# Designing a minibinder against bacterial large ribosomal subunit protein uL10

Target sequence: MKTRLQKKETVKNLKDKLSKSDIVVFSTFARAGEKGLSVAQMSELKKLVKQIGAEYFIAKKTLINVALKEFKKEGVNVYSMDGSMGLTFSDGDSYAIAKKLYEFAKKNPALRFFGALYENNFLNKENFLEMAKMPSRETLIARLLGMMKYPISGLAITINEISKKKATV

Starting binder sequence: DPLARFLLRIYKKQARKLVKEDKEQATMMYIIARNLVIDLEETPGKSKQEKKLLKLFKKMAKFGKRILKAAQ

Modelled complex:
């Protein structure tokens, strides 16, 4: 059990990491009634993220919540995230860290994601996983056009006509 | 390129709307554009059309990042 001073220092450390990070990934490494990451698996995770300049940091949800409130980040409810909490802090390539974490989690299913703060905007689990998986070019273009509210079939025909002109040369 | 300018204009209009209405979706729209940049930069021997698409998606990603940062 941490003292008041130790809790205050942990919150200060979390706030500093939040301010320096371009992405913060929220995950669990152990859920009630399930086998969590082993000591060896946790050591591997920490080494993996460190190799690309990131850090995996374990803290109690209460301290994470205090740090988020003092950092003035709204809309993140850590108490709805089941299990023991770990945060991945990175100021590097957000795609690279997301991909590395996803690949680790495929081999180590006890690591599960809740989402990420990406430049102070929260991405839910599904959107985080879309970033981490890197769908095909065609899928990415279709998603982008859909978000722009542009009719996909019309643009797909136009892009295909440009590609066909290239292919016949 | 008229098509590229048209698509960029639509992108900017929708990005401005999303930043106000749904910052998560605005962030996803930026991330998708950036992922297209990464995919195309990693493509060896890019065609002329792929180079045009890369230029377009770079402009989209640059705008998306800027407007998200301004809204912090």
């Amino acid at each position: 059990m941490k003292t008041r001073l130790q809790k205050k220092e942990t919150v200060k450390n979390l706030k500093d990491k939040l301010s320096k990070s371009d992405i913060v990934v929220f995950s669990t490494f152990a859920r009630a009634g399930e086998k969590g990451l082993s000591v060896a698996q946790m050591s591997e995770l920490k080494k993996l993220v460190k190799q690309i300049g990131a850090e995996y940091f374990i803290a109690k949800k209460t301290l994470i919540n205090v740090a988020l409130k003092e950092f003035k980040k709204e809309g993140v409810n850590v108490y709805s995230m089941d299990g023991s909490m770990g945060l991945t802090f990175s100021d590097g390539d957000s795609y690279a860290i997301a991909k590395k974490l996803y690949e680790f989690a495929k081999k180590n299913p006890a690591l599960r994601f809740f989402g990420a703060l990406y430049e102070n905007n929260f991405l839910n689990k599904e959107n985080f996983l879309e970033m981490a998986k890197m769908p095909s070019r065609e899928t990415l273009i279709a998603r982008l056009l859909g978000m722009m509210k542009y009719p996909i079939s019309g643009l797909a025909i136009t892009i295909n006509e440009i590609s066909k002109k290239k292919a016949t040369v | 390129d008229p098509l590229a300018r048209f698509l960029l204009r639509i992108y900017k209009k929708q990005a401005r709307k999303l930043v106000k209405e749904d910052k998560e979706q605005a962030t996803m729209m930026y991330i998708i554009a950036r992922n297209l940049v990464i995919d195309l930069e990693e493509t060896p021997g890019k065609s002329k059309q792929e180079k045009k698409l890369l230029k377009l998606f770079k402009k989209m990603a640059k705008f998306g990042k800027r407007i998200l940062k301004a809204a912090q």

All structures and binding effects described here, however plausible, were computed rather than measured.

## p.Met28Ile, p.Ile32Asn and p.Asp39Leu

These mutations fell in the binder's second helix. Met28 had touched the target's Leu123, Asn127 and Glu130, Ile32 had rested on Leu140, Arg143 and Leu144, and Asp39 had formed a salt bridge with Arg137. Predicted affinity stood below that of the starting design, which was kept. No reliable pose emerged. Placing polar asparagine against leucines may have hurt, but the mutations could not be judged separately.

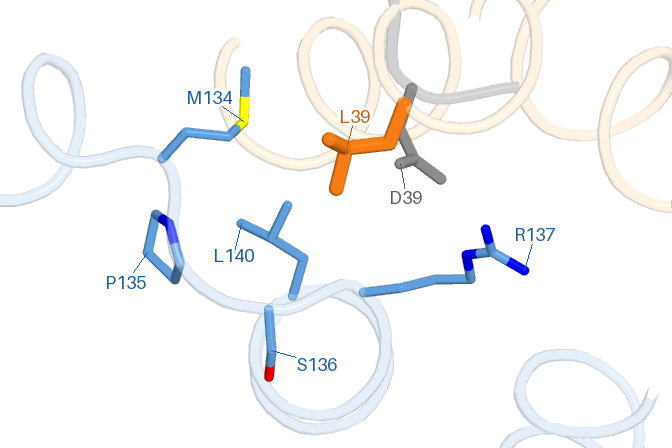
The p.Asp39Leu site near the target's Arg137 and Leu140, with the old side chain gray, the new one orange and target residues blue. The close-ups each come from a single predicted structure, whose polar contacts are dashed; the description keeps to bonds found in a majority of the models.

## p.Tyr30Gln

The binder's Tyr30, in helix 2, had leaned on the target's Tyr118. The mutant was classed as neutral for predicted affinity and set aside. Glutamine only grazed the target's Tyr95 and Tyr118, but binder residues Ile31 and Asn35 gained contact with Tyr95, perhaps compensating.

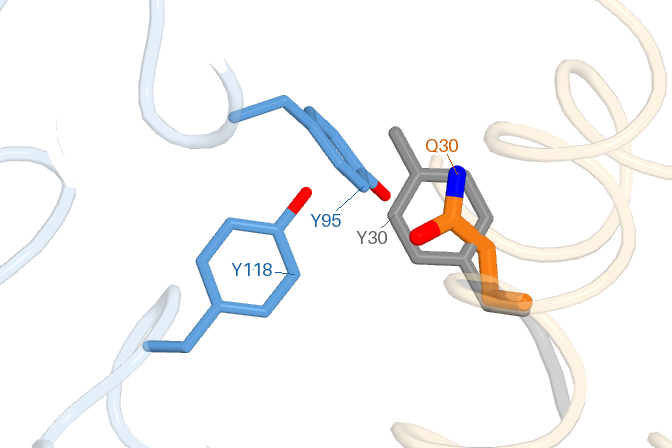
The p.Tyr30Gln site with the target's Tyr95 and Tyr118.

## p.Asp39Glu and p.Glu50Met

The binder's Asp39 (helix 2) and Glu50 (helix 3) had both formed salt bridges with the target's Arg137. The computed effect on binding was neutral, and the starting design stayed. Glu39 preserved its bridge, while Met50 lay against the target's Ser163 and Lys165. Arg137 apparently did not need both acidic partners.

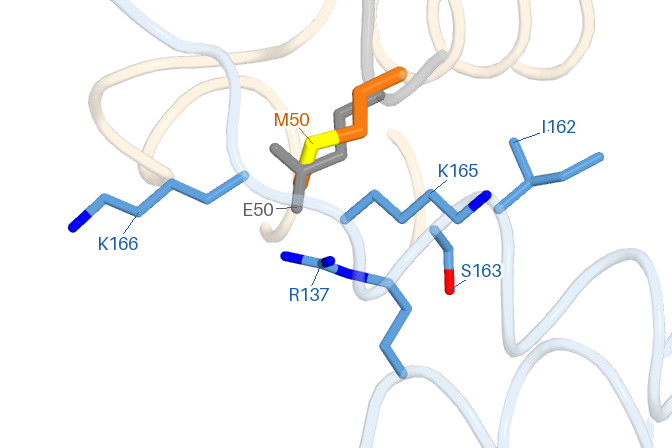
The p.Glu50Met site with the target's Arg137, Ser163 and Lys165.

## p.Ile32Tyr

Ile32, midway along the binder's helix 2, had contacted the target's Leu140, Arg143 and Leu144. The model's guess was that this mutation strengthened binding, and the mutant became the best design so far. Tyrosine kept Leu140 and Arg143 and traded Leu144 for Met147. Its broad ring probably covered this largely nonpolar patch better than isoleucine had.

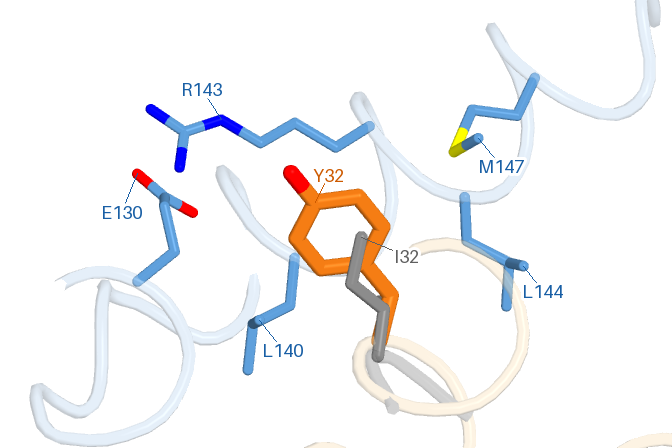
The p.Ile32Tyr site with the target's Leu140, Arg143, Leu144 and Met147.

## p.Ile38Ser and p.Gln72Lys

The binder's Ile38 (helix 2) had packed against the target's Tyr95 and Met134. Its terminal Gln72 had touched Asn120 and hydrogen-bonded to the backbone of Glu119. Expected affinity fell below that of the best design so far, and both mutations were dropped. Ser38 made no lasting contact, and Lys72 kept only Asn120. Lost nonpolar packing or the lost hydrogen bond could have been responsible.

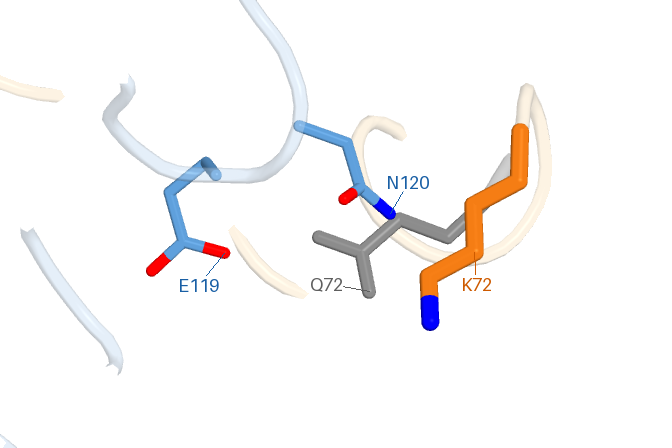
The p.Gln72Lys site with the target's Glu119 and Asn120.

## p.Phe6Trp, p.Glu24Lys and p.Met60Arg

The binder's Phe6 (helix 1) had met the target's Tyr150, and Met60 (helix 3) had met Met148. Glu24 (helix 2) had touched Leu123 and hydrogen-bonded to Asn127 and the Asn124 backbone. The prediction classed this mutant as strongly affinity-reducing, and it was discarded. It could not be placed with confidence. Lysine cannot accept hydrogen bonds as glutamate does, and arginine may have suited nonpolar Met148 poorly.

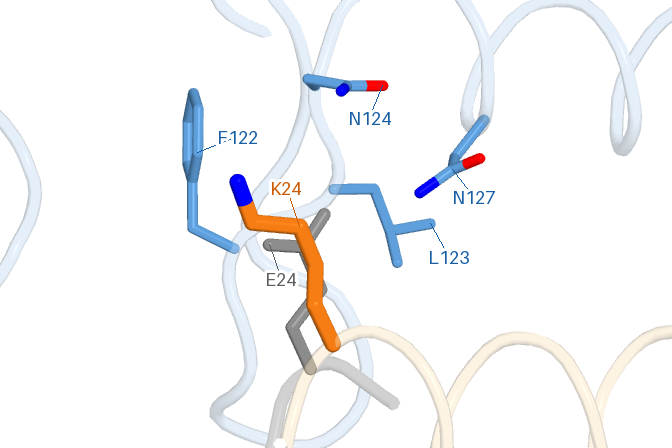
The p.Glu24Lys site with the target's Leu123, Asn124 and Asn127.

## p.Gln14Arg

Gln14, in the binder's first helix, had rested on the target's Met148. The predicted effect on binding was neutral, so the mutation was not adopted here. Arginine kept that contact, hydrogen-bonded to the target's Met147 backbone and reached Lys149. Repulsion from that lysine may have cancelled the gains.

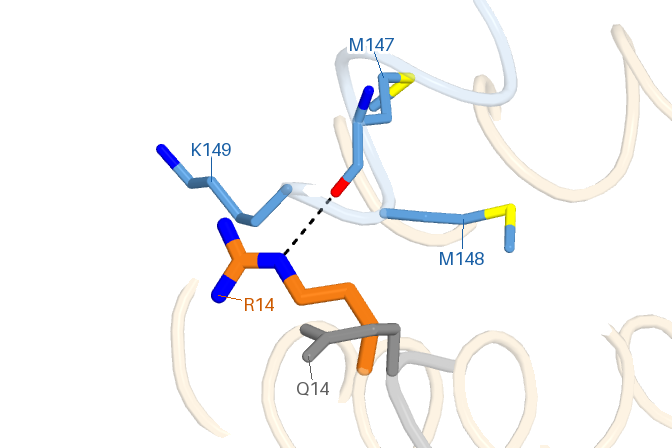
The p.Gln14Arg site with the target's Met147, Met148 and Lys149.

## p.Leu7Ile and p.Ala33Arg

The binder's Leu7 (helix 1) had nestled against the target's Met148, Tyr150 and Leu155, whereas Ala33 (helix 2) had only brushed Leu144. The calculation suggested much weaker binding, and neither mutation was kept. Ile7 merely grazed Met148, Arg33 added nothing, and the binder's Met60 lost Met148. Isoleucine branches nearer the backbone and may have lacked leucine's reach, though the bulky arginine could also have disturbed the fold.

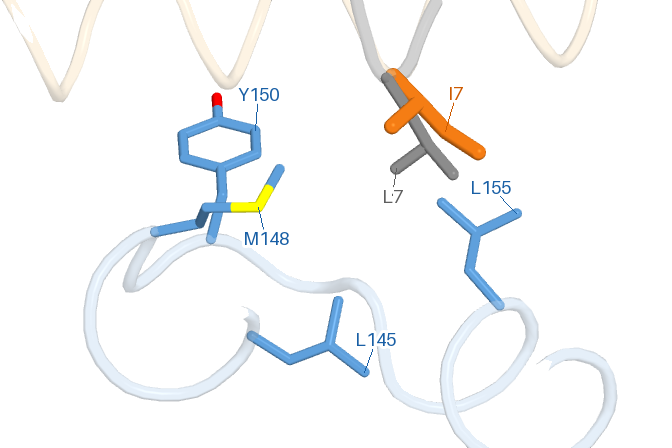
The p.Leu7Ile site with the target's Met148, Tyr150 and Leu155.

## p.Tyr11Gln and p.Lys69Glu

The binder's Tyr11 (helix 1) had covered the target's Leu144 and Met148, and Lys69 (helix 3) had scarcely reached Glu119. Modelled affinity stood level with that of the best design so far, which remained in place. Gln11 retained only Met148, and Glu69 sat near the like-charged Glu119. New packing between the binder's Phe57 and the target's Ile141 may have offset these drawbacks.

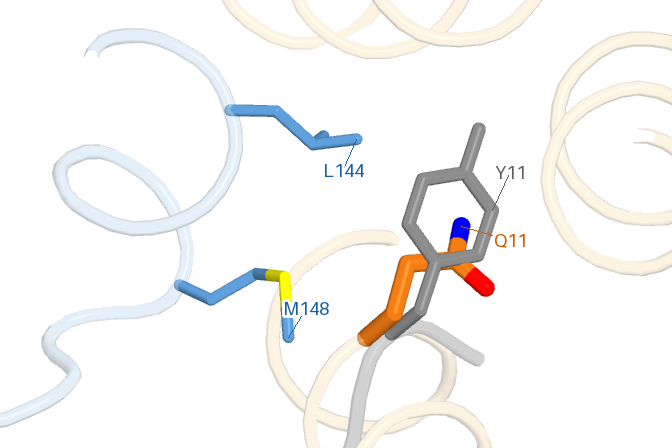
The p.Tyr11Gln site with the target's Leu144 and Met148.

## p.Ile31Asn and p.Glu50Trp

The binder's Ile31 (helix 2) had packed against the target's Tyr118 and Met131, while Glu50 (helix 3) had paired with Arg137. The mutant was classed as sharply reducing predicted affinity and was dropped. No trustworthy pose was found. Since losing Glu50's bridge had been tolerated earlier, the likelier causes were polar asparagine on a hydrophobic patch or tryptophan's bulk.

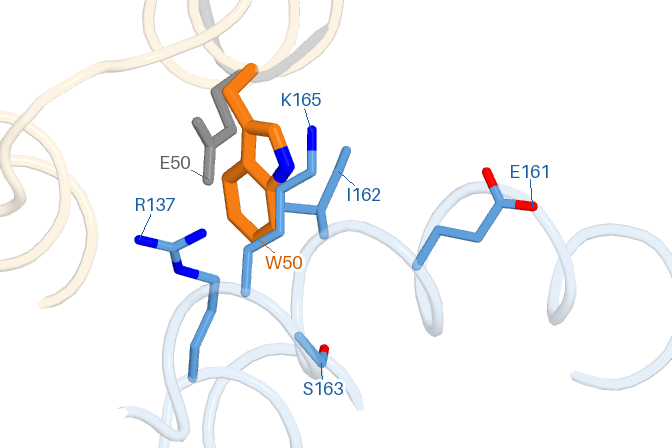
The p.Glu50Trp variant laid onto the earlier design's pose, with the target's Arg137, Ile162 and Lys165.

## p.Glu24Phe

Near the start of the binder's helix 2, Glu24 had touched the target's Leu123 and hydrogen-bonded to Asn127 and the Asn124 backbone. The computed effect on binding was strongly negative, so glutamate stayed. Phenylalanine hardly reached Asn127, and the binder's Met28 lost the target's Leu123. This single mutation suggested that Glu24's hydrogen bonds anchored this end of the helix.

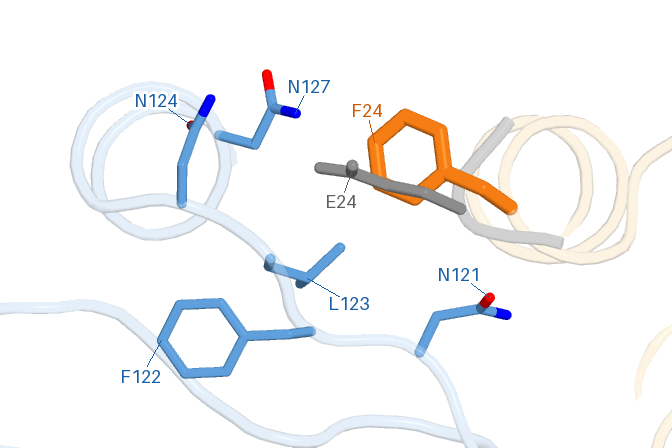
The p.Glu24Phe site with the target's Leu123, Asn124 and Asn127.

## p.Glu24Asp, p.Gln25Leu and p.Ser47Gln

Beside the binder's hydrogen-bonding Glu24, Gln25 had rested on the target's Met147. Ser47, in a binder loop, had made no stable contact. The model's estimate was that binding weakened greatly, and the mutant was set aside. Leu25 kept Met147 and Gln47 stayed free, but Asp24 only skimmed the target's Phe122. Aspartate preserved the charge yet was probably too short for the hydrogen bonds.

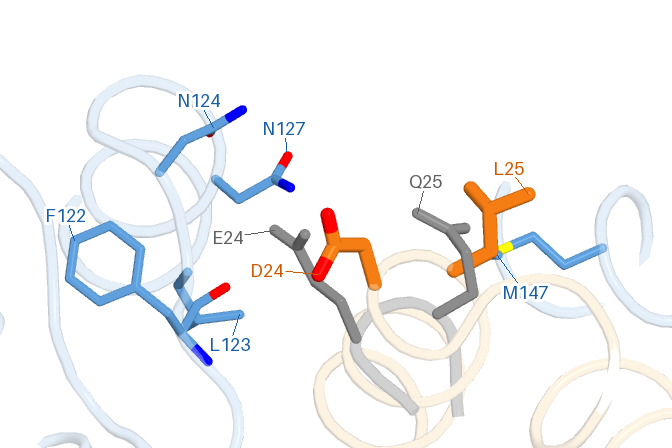
The p.Glu24Asp and p.Gln25Leu sites with the target's Phe122, Asn124, Asn127 and Met147.

## p.Asp39Arg and p.Leu53His

The binder's Asp39 (helix 2) had paired with the target's Arg137, and Leu53 (helix 3) had lightly touched Ile162. Predicted affinity matched that of the best design so far, which was retained. Arg39 hydrogen-bonded to the backbone of the target's Met134 and Pro135, and His53 settled against Ile162. These contacts apparently made up for the lost salt bridge.

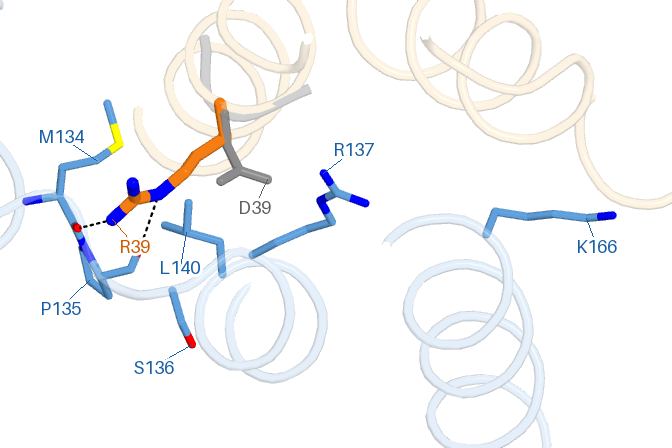
The p.Asp39Arg site with the target's Met134, Pro135 and Arg137.

## p.Phe6Tyr and p.Glu24Trp

The binder's Phe6 (helix 1) had leaned on the target's Tyr150, and Glu24 (helix 2) had engaged Leu123, Asn124 and Asn127. The mutant was predicted to be strongly affinity-reducing and was not kept. Tyr6 preserved its contact. Trp24 hydrogen-bonded to Asn127 but lost Asn124, and the binder's Thr27 and Met28 came away from the target's Leu123. The bulky ring probably unsettled this region.

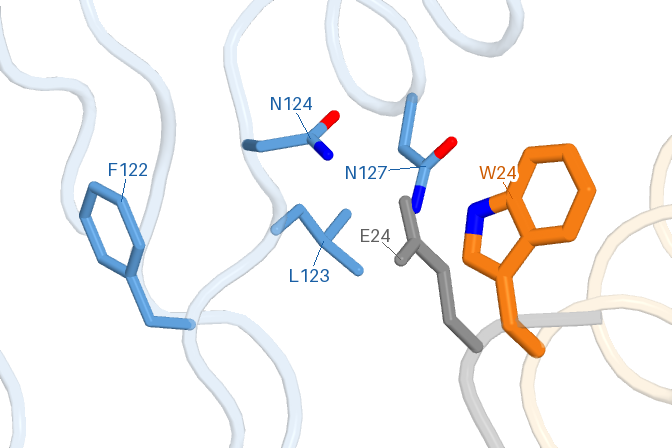
The p.Glu24Trp site with the target's Leu123, Asn124 and Asn127.

## p.Ile31Val and p.Leu53Glu

The binder's Ile31 (helix 2) had contacted the target's Tyr118 and Met131, while Leu53 (helix 3) had just brushed Ile162. The modelled effect on binding was positive, and both mutations entered the best design so far. Valine, smaller but still nonpolar, kept the same partners, and Glu53 had no persistent contact. The contacts did not explain the gain.

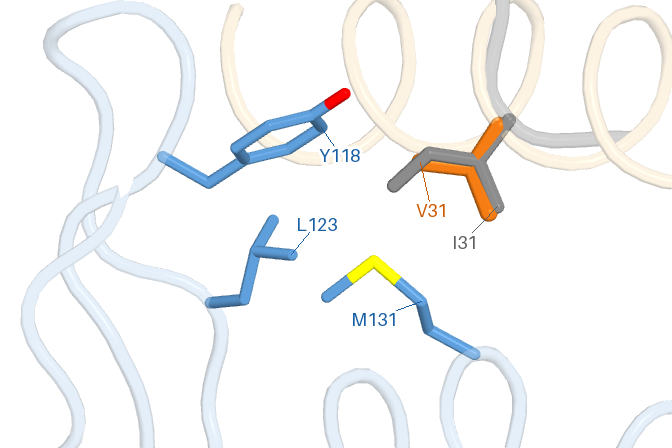
The p.Ile31Val site with the target's Tyr118, Leu123 and Met131.

## p.Met28Leu and p.Ile38Ala

In the binder's helix 2, Met28 had touched the target's Leu123 and Asn127, and Ile38 had touched Tyr95 and Met134. The prediction was that binding weakened considerably, and both mutations were discarded. Leu28 added the target's Met131 and Met147, but Ala38 only grazed Asp93, and the binder's Thr27 lost its hydrogen bond to the target's Asn121. As with serine, shrinking position 38 may have left a gap, although Leu28 could have shifted the helix.

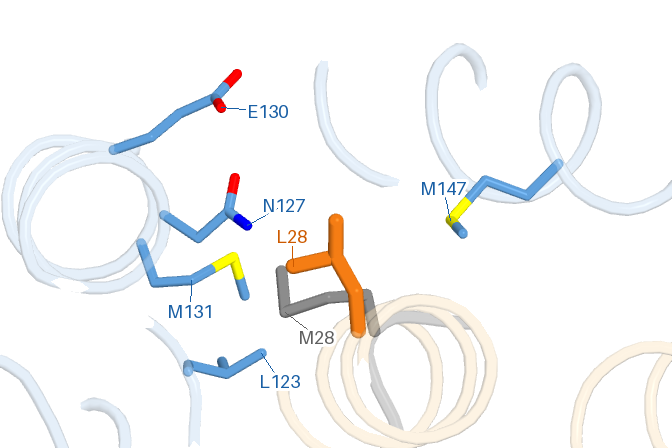
The p.Met28Leu site with the target's Leu123, Asn127, Met131 and Met147.

## p.Phe6Lys, p.Gln14Arg and p.Asn35Met

In the binder's helix 1, Phe6 now only skimmed the target's Tyr150, while Gln14 touched Met148 and Lys149 and hydrogen-bonded to the Met147 backbone. Asn35 (helix 2) lay against Met134 and Leu140. Predicted affinity rose above that of the best design so far, and all three mutations were carried forward.

Lys6 made no lasting contact, and Arg14 kept glutamine's partners. Met35 extended its packing to the target's Tyr95 and Met131. A flexible nonpolar chain in that hydrophobic patch was a plausible source of the gain, but it was never tested alone.

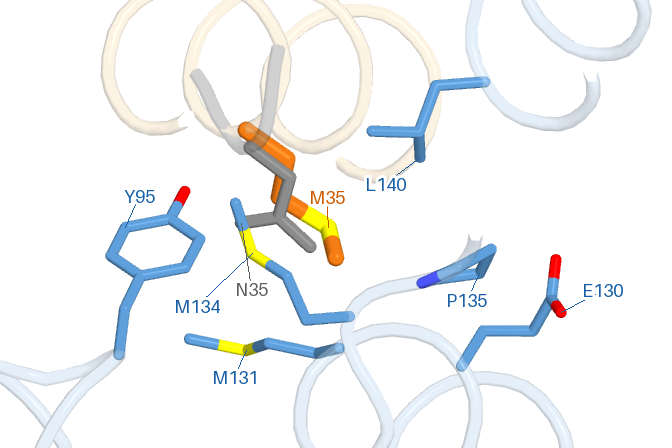
The p.Asn35Met site with the target's Tyr95, Met131, Met134 and Leu140.

## p.Leu3Arg, p.Leu7Ile and p.Tyr32Asp

In the binder's helix 1, Leu3 had brushed the target's Tyr150, and Leu7 had packed against Met148 and Tyr150. Tyr32 (helix 2) had covered Leu140, Arg143 and Met147 and hydrogen-bonded to Glu130. The mutant was classed as lowering predicted affinity and was dropped.

Arg3 hardly touched the target, and Ile7 lost Met148. Asp32 formed a salt bridge with Arg143 but gave up Leu140 and Glu130, while the binder's Glu24 lost its bond to the target's Asn127. The new charge pair apparently could not repay these losses.

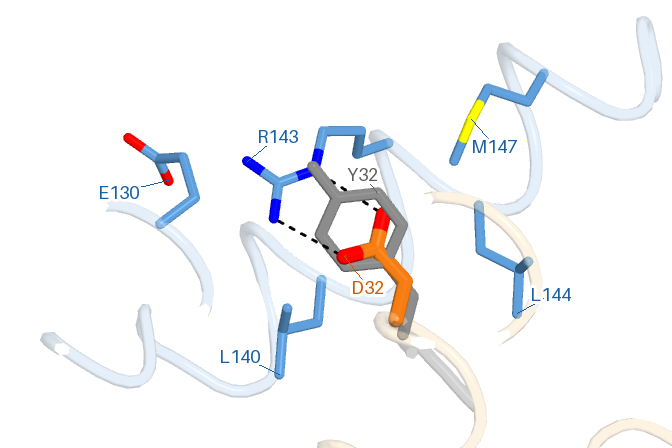
The p.Tyr32Asp site with the target's Glu130, Leu140, Arg143 and Met147.

## The resulting design

The best design overall carried p.Phe6Lys, p.Gln14Arg, p.Ile31Val, p.Ile32Tyr, p.Asn35Met and p.Leu53Glu. It was predicted to bind far better than the starting design, with a confidently modelled interface.

Final binder sequence: DPLARKLLRIYKKRARKLVKEDKEQATMMYVYARMLVIDLEETPGKSKQEKKELKLFKKMAKFGKRILKAAQ

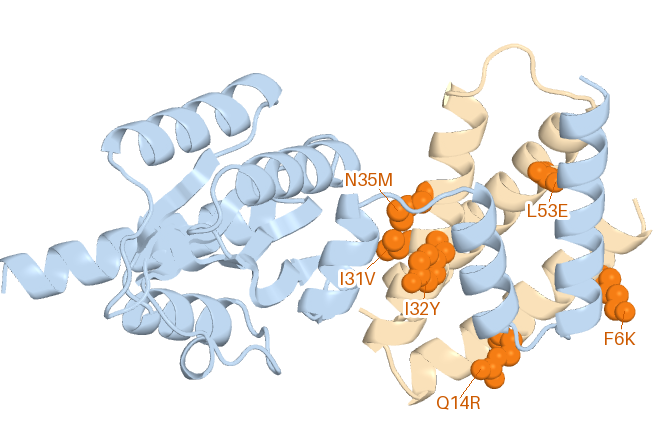
The whole final complex, with the target pale blue, the binder pale orange and side chains that differ from the start as orange spheres.

## What this target wants from a binder

The predictions favored an interface carried by the binder's helix 2. The clearest preferences, each shown by a single mutation, were glutamate at 24, hydrogen-bonding to the target's Asn127 and Asn124 backbone, and tyrosine at 32, spanning Leu140, Arg143 and Met147.

Combined mutations pointed less firmly to nonpolar binder side chains against the target's Tyr95, Tyr118, Leu123, Met131 and Met134: methionine at 28 and 35, valine at 31 and isoleucine at 38. They also favored leucine at 7, against the target's Met148 and Tyr150. Binder positions 6, 11, 14, 30, 39, 50 and 53 each tolerated some change, and neither salt bridge to the target's Arg137 seemed individually essential.

In the binder, the predictions argued against replacing Glu24, even with aspartate. More tentatively, they argued against small polar residues at 31 or 32, shrinking Ile38, and swapping Leu7 for isoleucine.